Q: A tyrosine sits in a loop near the end of the target, an FG-GAP repeat domain-containing protein from Streptomyces, and several side chains of an 81-residue minibinder gather around it.

The target sequence: MYKQIAGGSDVTGDGRADLVAIDKAGDLWLHKSTGSATTPFAARKKIGPGWGVYNQLVAVGNVARGAAGDLFARDRAGVLWQHLGQGDGTFAPRTRVGGGWNAYQHLVGLGDANRDGRPDVLGVGTQGEYLYRGTGDWKVPLRGPQLAALTFDGGPYNSIS

The starting binder: GRRRYYRVLFVFRDKKGNLVAIPDKPMNLNDLLAILGLPPLEEEVSDEEILEVIRKIAEEMEKRGLKPVGMSITLVEEEEQ

Modelled complex:
Amino acid sequence: MYKQIAGGSDVTGDGRADLVAIDKAGDLWLHKSTGSATTPFAARKKIGPGWGVYNQLVAVGNVARGAAGDLFARDRAGVLWQHLGQGDGTFAPRTRVGGGWNAYQHLVGLGDANRDGRPDVLGVGTQGEYLYRGTGDWKVPLRGPQLAALTFDGGPYNSIS
Amino acid sequence: GRRRYYRVLFVFRDKKGNLVAIPDKPMNLNDLLAILGLPPLEEEVSDEEILEVIRKIAEEMEKRGLKPVGMSITLVEEEEQ
Repeated sequence: MYKQIAGGSDVTGDGRADLVAIDKAGDLWLHKSTGSATTPFAARKKIGPGWGVYNQLVAVGNVARGAAGDLFARDRAGVLWQHLGQGDGTFAPRTRVGGGWNAYQHLVGLGDANRDGRPDVLGVGTQGEYLYRGTGDWKVPLRGPQLAALTFDGGPYNSIS
Repeated sequence: GRRRYYRVLFVFRDKKGNLVAIPDKPMNLNDLLAILGLPPLEEEVSDEEILEVIRKIAEEMEKRGLKPVGMSITLVEEEEQ
């Protein structure tokens, strides 16, 4: 049973976005996309233990212009950590991005949403939706926030037309 | 006792390139599935079941002209009352 799942990052470097998940034992798992409609994911691969400290996993895309996608992860104290992908489903030692990220109920990696080669992060909380722009510099990977421009016909799917 | 549910956010891009967040306010996964006309999940969800639900949501949104960008699913465990 997974406690956290994130999608939108090509962790394996194969050009297809993958899913990553943390289970209740704190192990990180990779579900590699196959491109097949009938077998859309390969057999899962355990990346490793030690992810149980996180309450939010973010598939951010490539923040350092490397060959593969990166992960952010928020701990219970609201500190966001950066795990740089090495292209084989493994990650370099983490570095600190910053604190204060418990302001958001959700953090979602957007990849290169503005096509500048710098992946962005969407934060959704009680005060609204905010966009953090990727800088391309792993030492300072995000800047912002700015109000997010979400435009799905203005409404929730559940009741508004 | 304890109760469990999945808190979810899915982000898509429309045909004009705009970002669309679904749902646009906090809700659990089974409420979103009901809105989309999809069967609910049981309380004990296998890894295969959650992946299949993610695929079904993406498929349903693709029918509506929305392309997947990213997503976050969080298991929430709360004390009853």

How is each trial judged?

A: Against the reference, the best design so far, which changes only when a trial improves on it. Structures and outcomes alike are computed, with no assay behind them.

Q: The binder's Thr74, in its third strand, hydrogen-bonds to target Gln4. Does T74K make it a weaker binder?

A: Not weaker, just equivalent in the prediction. The lysine bonds instead to target Gln56 and the Gln105 backbone, but nears the like-charged target Arg74, so gains and costs may cancel.

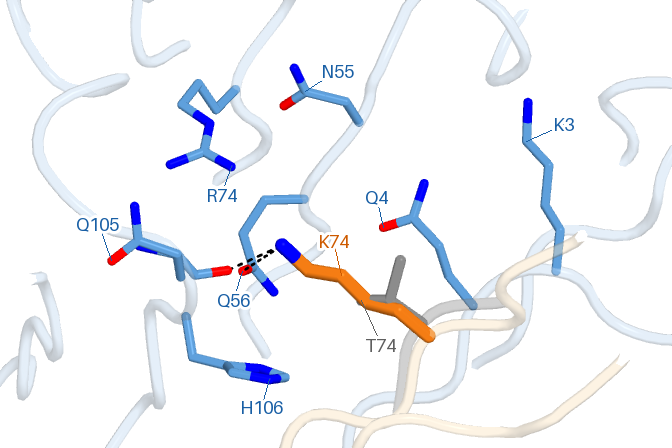
T74K near target Gln4, Gln56, Arg74 and Gln105, with the old side chain gray, the new one orange and the target's residues blue. Here and below, any dashes link polar atoms that lie close in one sampled model; the text goes by what most predictions agree on, which may be fewer bonds.

Q: Binder Leu19, in the second strand, touches target Leu150 and pairs backbones with Thr151. After L19M, is binding more or less avid?

A: Apparently neither; predicted binding looks unchanged. Methionine keeps both contacts and also reaches target Leu110 and Ala113, to no evident benefit.

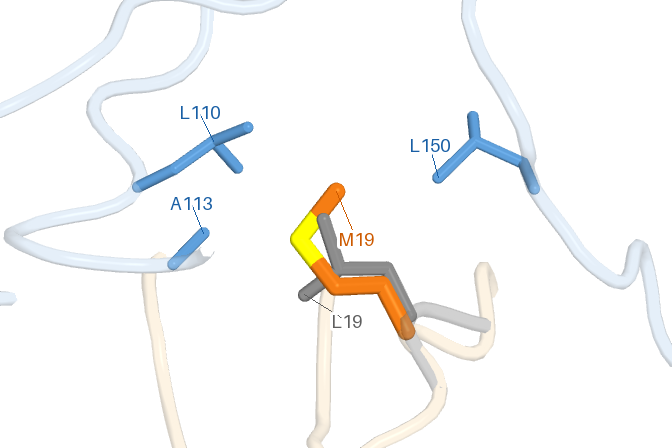
L19M beside target Leu110, Ala113 and Leu150.

Q: T74E/L75P replaces that threonine and binder Leu75, which lies against target Met1 and Lys3 and pairs backbones with the latter. Should I worry about binding?

A: Yes, it is predicted to worsen sharply. Glutamate only grazes the target, and proline still touches Lys3 but loses the backbone bond. Proline has no amide hydrogen to donate, so disrupted strand pairing is a plausible cause, though the two swaps are not separated.

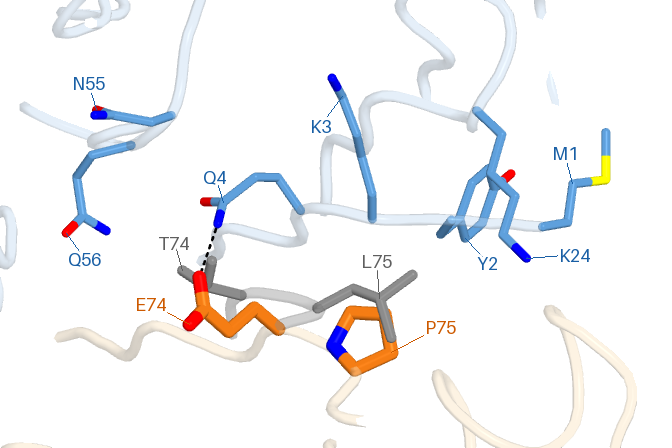
T74E/L75P near target Met1, Lys3, Gln4 and Asn55.

Q: Binder Tyr6, in the first strand, only brushes target Met1 and Tyr2. Could Y6F weaken the interaction?

A: Unlikely; it is expected to stay similar. Phenylalanine settles against Met1, and the hydroxyl seems dispensable.

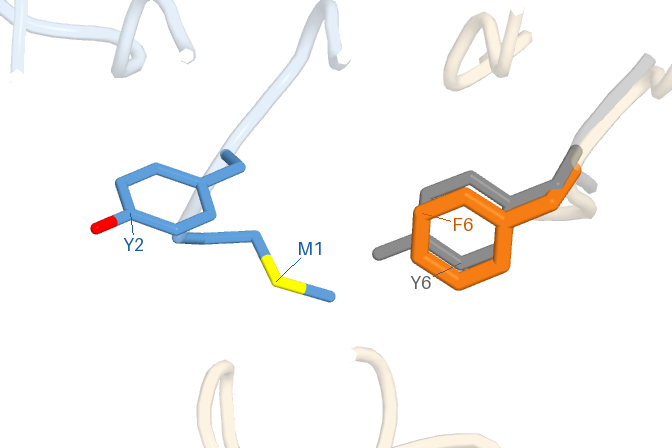
Y6F beside target Met1 and Tyr2.

Q: In the binder, Ile22 rests on target Tyr157, the loop tyrosine, and Ser72 hydrogen-bonds to target Gln56. Is I22Q/S72F a gain of affinity?

A: No, predicted affinity is unchanged. Glutamine hardly meets Tyr157, while phenylalanine trades the hydrogen bond for contact with target His106 and Val108. One swap could be offsetting the other.

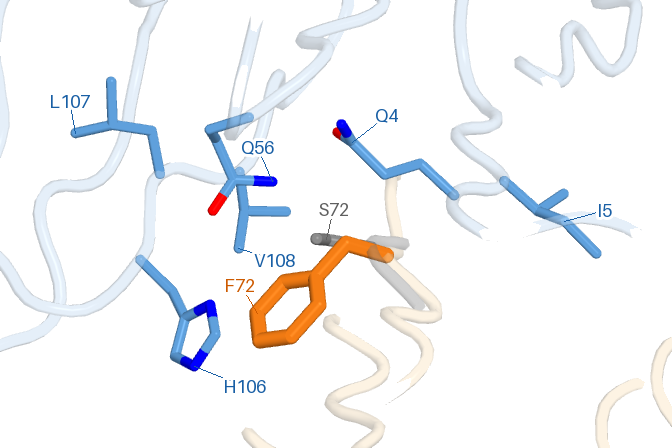
S72F near target Gln56, His106 and Val108.

Q: I35K/L75F changes binder Ile35, which meets target Tyr157 from the first helix, along with Leu75. Is binding tighter or looser than for the reference?

A: Neither; it is modelled to bind about as well. Lysine bonds to the backbone of target Gly154. Phenylalanine contacts target Lys3 and Lys24 and preserves the backbone pairing, which may be why it is tolerated.

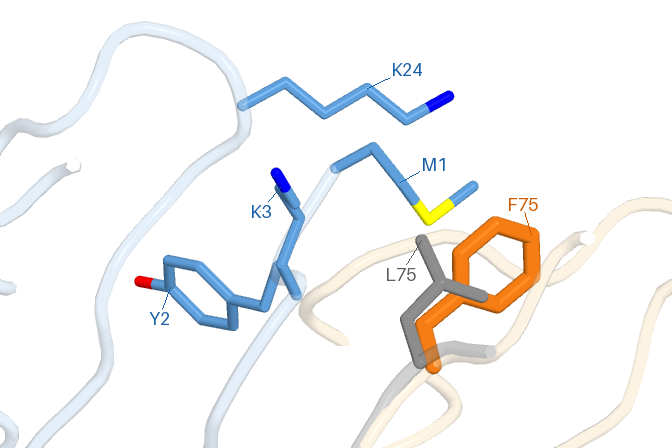
L75F beside target Met1, Lys3 and Lys24.

Q: Binder Arg13 just grazes target Ala113. Binder Met71, in the third strand, covers target Ile5, Ala6, Gly7 and Leu19 and pairs backbones with Gly7. Does R13Y/M71F make a weaker binder?

A: No, an equivalent one, by prediction. Tyrosine stays peripheral. Phenylalanine covers the same patch without the Gly7 bond, suggesting that a ring fits but brings no clear advantage.

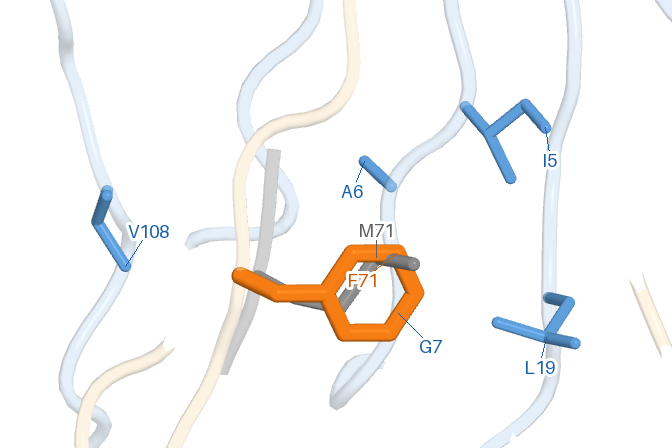
M71F over target Ile5, Ala6, Gly7 and Leu19.

Q: Binder Arg7 leans on target His106, and Ile35 on target Tyr157. After R7K/I35R, is binding more or less avid?

A: Neither, in the model. Lysine mostly withdraws from His106, and the new arginine bonds to the backbone of target Gly154. Neither original contact looks essential.

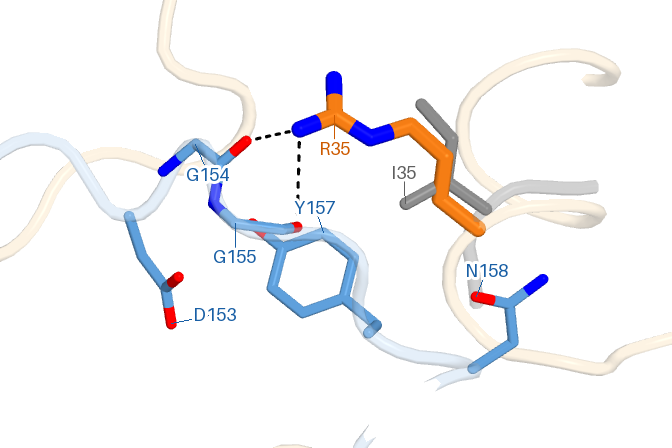
I35R near target Gly154 and Tyr157.

Q: Binder Ile73 touches target Ile5, and its backbone bonds to Gln4 and Ile5. Might I73T wreck binding?

A: No, the prediction leaves binding about where it is. Threonine loses the Gln4 bond but keeps the contact and pairing with Ile5. Like isoleucine, it is beta-branched, which probably suits the strand.

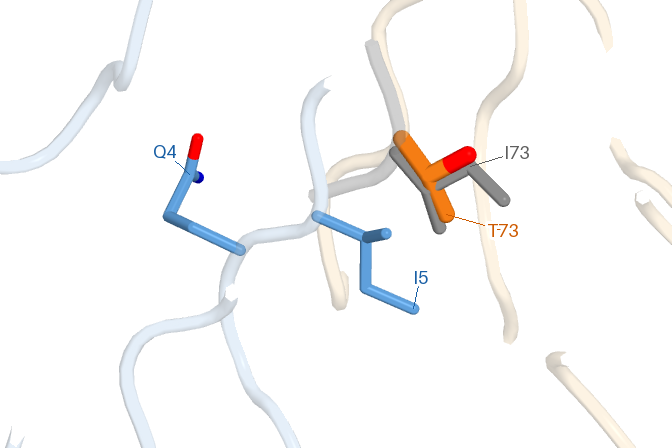
I73T beside target Gln4 and Ile5.

Q: Binder Arg4 touches target Met1 and sits near the like-charged target Lys24, while Arg7 meets His106. Could R4F/R7K weaken the interaction?

A: Unlikely; computed binding stays similar. Both new side chains make only glancing contact. The possible repulsion is gone, but so is the salt bridge from binder Glu77 to Lys24, perhaps leaving no net gain.

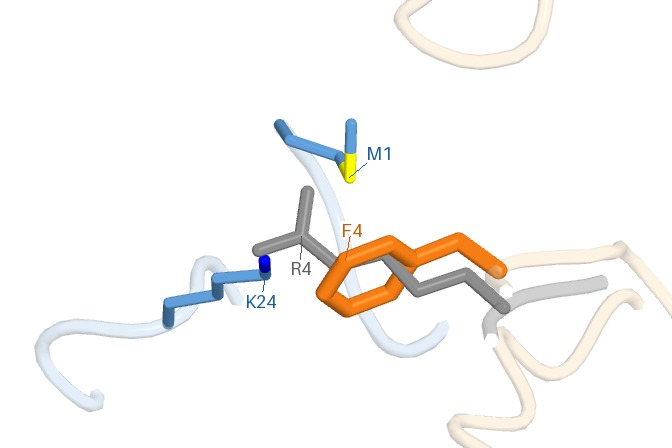
R4F near target Met1 and Lys24.

Q: M71L alters the binder methionine covering target Ile5, Ala6, Gly7 and Leu19. Is it a gain-of-affinity swap?

A: Yes, predicted affinity improves, and this becomes the reference. Leucine keeps all those contacts and the Gly7 backbone bond. Elsewhere, binder Leu36 now meets target Tyr157, and binder Ser72 meets His106. The local contacts do not explain the gain, but leucine may fill this nonpolar patch with less flexibility than methionine and less bulk than phenylalanine.

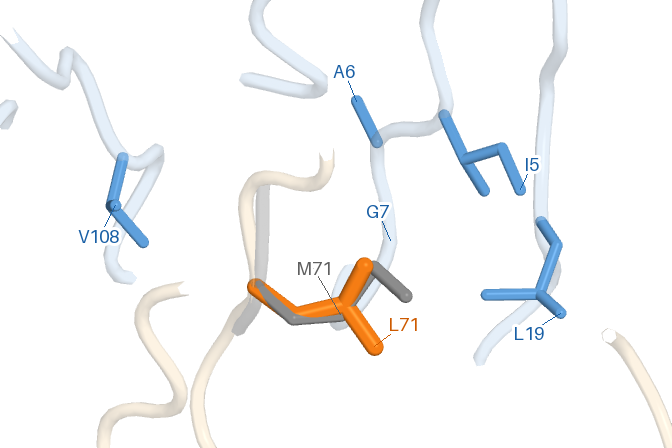
M71L over target Ile5, Ala6, Gly7 and Leu19.

Q: In this reference, binder Tyr6 lies against target Met1, and binder Val8 skims His106. Does Y6V/V8H bind more tightly or more loosely?

A: Neither; it is expected to bind about as well. Valine has no steady contact with the target, and histidine still only skims His106, so these positions seem to contribute little.

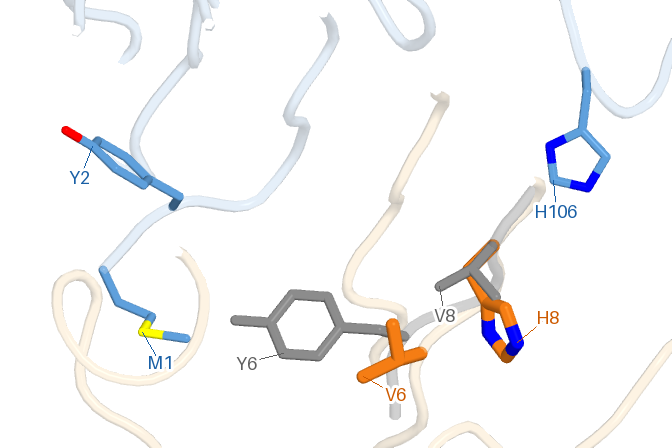
Y6V/V8H near target Met1, Tyr2 and His106.

Q: Does I35K alone, replacing the binder isoleucine against target Tyr157, make a weaker binder?

A: Not weaker, just equivalent, the model says. Lysine also rests on Tyr157, its carbon chain presumably standing in for isoleucine.

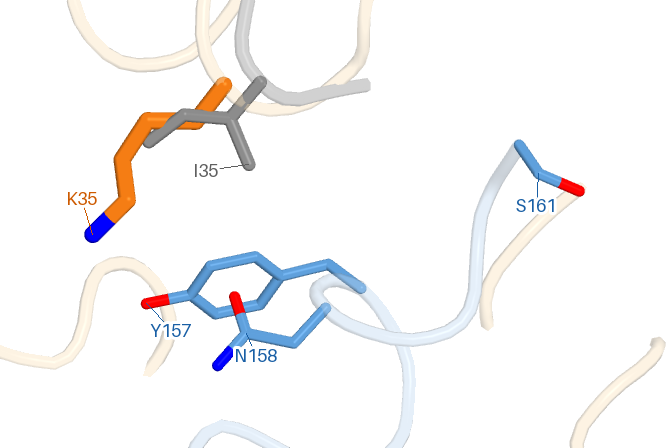
I35K beside target Tyr157 and Asn158.

Q: L75Y replaces the binder leucine at target Met1 and Lys3. Is binding more or less avid?

A: Predicted binding looks unchanged. Tyrosine retains those contacts and the backbone pairing, and adds target Lys24. As with phenylalanine, there seems to be room for a ring but little reward.

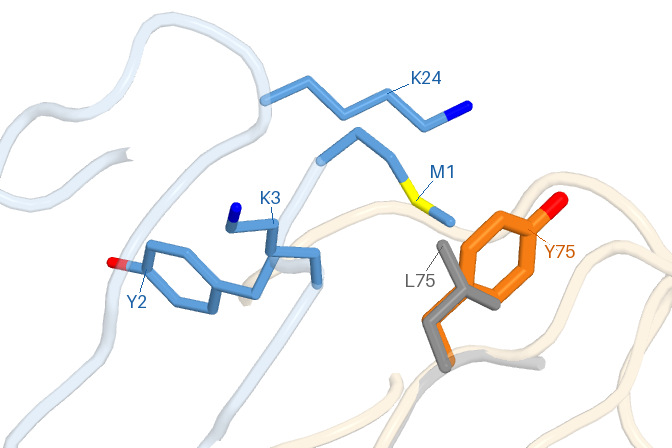
L75Y beside target Met1, Lys3 and Lys24.

Q: Binder Leu51, in the second helix, sits against target His31. Should I worry about L51K?

A: Yes, binding is predicted to worsen, although lysine keeps that contact and adds a hydrogen bond to His31. With target Leu19 and Phe41 nearby, the surroundings are largely nonpolar, and partly burying a charge probably costs more than the bond returns.

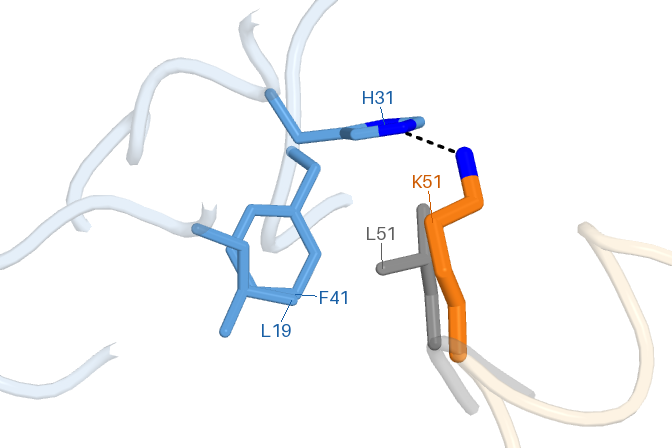
L51K among target Leu19, His31 and Phe41.

Q: Binder Leu9 contacts target His106 and Val124, and Leu75 still meets Met1 and Lys3. Could L9M/L75D weaken the interaction?

A: Yes, the prediction is that it does. Methionine keeps His106 and exchanges Val124 for Val108. Aspartate keeps the Lys3 pairing but loses Met1. A short, charged side chain may serve poorly where larger, uncharged ones are tolerated, but either swap could be responsible.

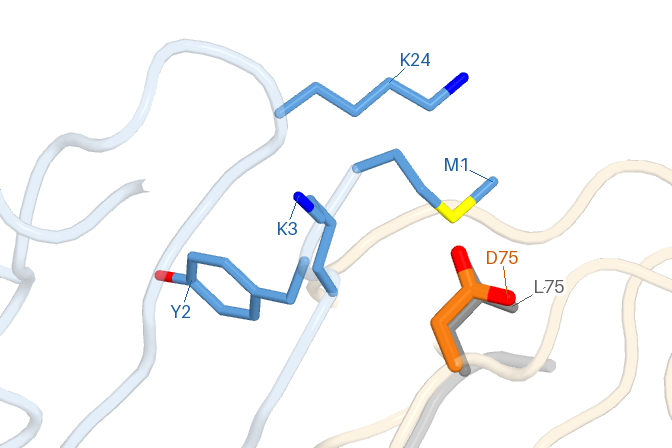
L75D near target Met1, Lys3 and Lys24.

Q: Binder Val69 touches target Leu110, and Ser72 now hydrogen-bonds to target Gln56 and His106. Is V69L/S72M a gain of affinity?

A: No, computed affinity is unchanged. Leucine makes only light contacts, and methionine gives up the hydrogen bonds to lie against target His106 and Val108. As with phenylalanine there, nonpolar contact may compensate.

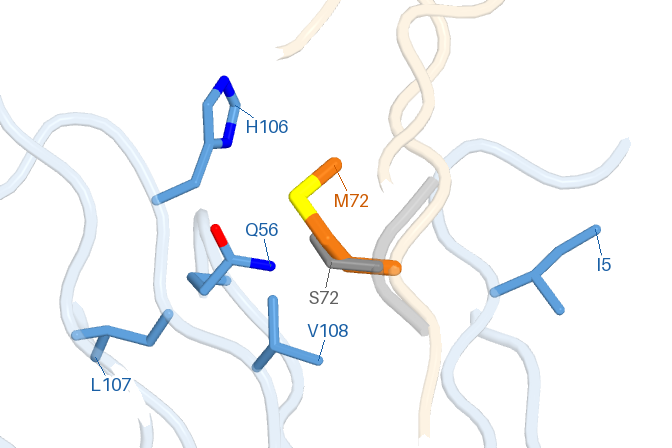
S72M near target Gln56, His106 and Val108.

Q: Binder Ala21, in the second strand, and Asp24, in the following loop, both touch target Phe152. Does A21P/D24S bind more tightly or more loosely than the reference?

A: More tightly, by prediction, and both swaps are carried forward. Each keeps Phe152. Proline adds target Leu150, while serine adds Asn158 and bonds to the Ser159 backbone. Binder Arg7 also gains a hydrogen bond to target His106, and binder Arg64 reaches Tyr157. A closer fit to the target's terminal loop is a plausible reason, though neither swap can be credited alone.

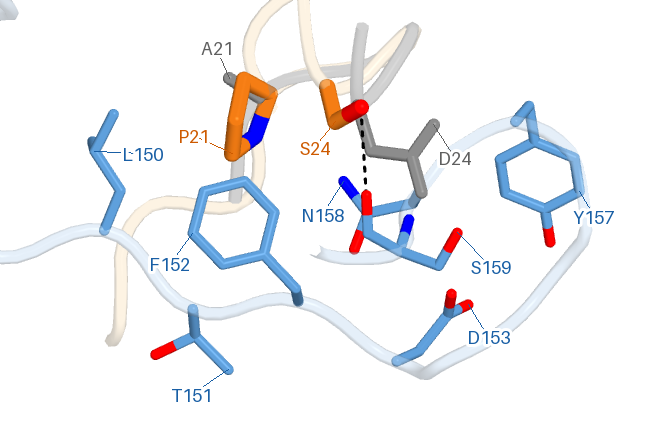
A21P/D24S near target Leu150, Phe152, Asn158 and Ser159.

Q: Which design is best overall?

A: The one carrying A21P/D24S/M71L. It is predicted to bind far better than the start, with a confidently modelled interface.

Its sequence: GRRRYYRVLFVFRDKKGNLVPIPSKPMNLNDLLAILGLPPLEEEVSDEEILEVIRKIAEEMEKRGLKPVGLSITLVEEEEQ

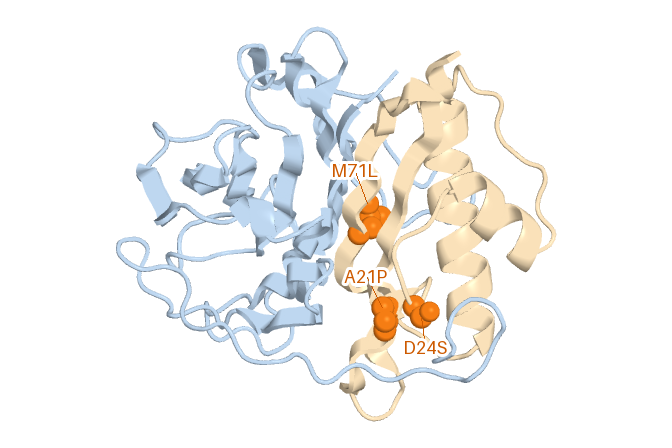
The whole final complex, with the target pale blue, the binder pale orange and the side chains that differ from the start as orange spheres.

Q: What does this target want from a binder?

A: The predictions favor a strand paired along its first residues, with binder positions 71, 73 and 75 bonding to the backbones of target Gly7, Ile5 and Lys3. Leucine does best among the residues tried at 71. Isoleucine or threonine serves at 73, and leucine or an aromatic at 75.

They also favor keeping nonpolar side chains on the binder's second helix, where Ile50, Leu51 and Ile54 cover target Ile5, Leu19, His31 and Phe41, though only Leu51 is tested. Binder Leu9, Val11 and Val69 cover the patch around target Val108 and Leu110.

At the target's terminal loop, they favor binder Pro21 together with Ser24 against Phe152, while binder Leu19 pairs backbones with Thr151 and several side chains surround Tyr157. Binder positions 6, 35 and 72 look permissive.

The predictions argue against lysine at binder position 51 and, less certainly because each comes with a second swap, against proline or aspartate at 75. An added contact or hydrogen bond is not enough to expect tighter binding.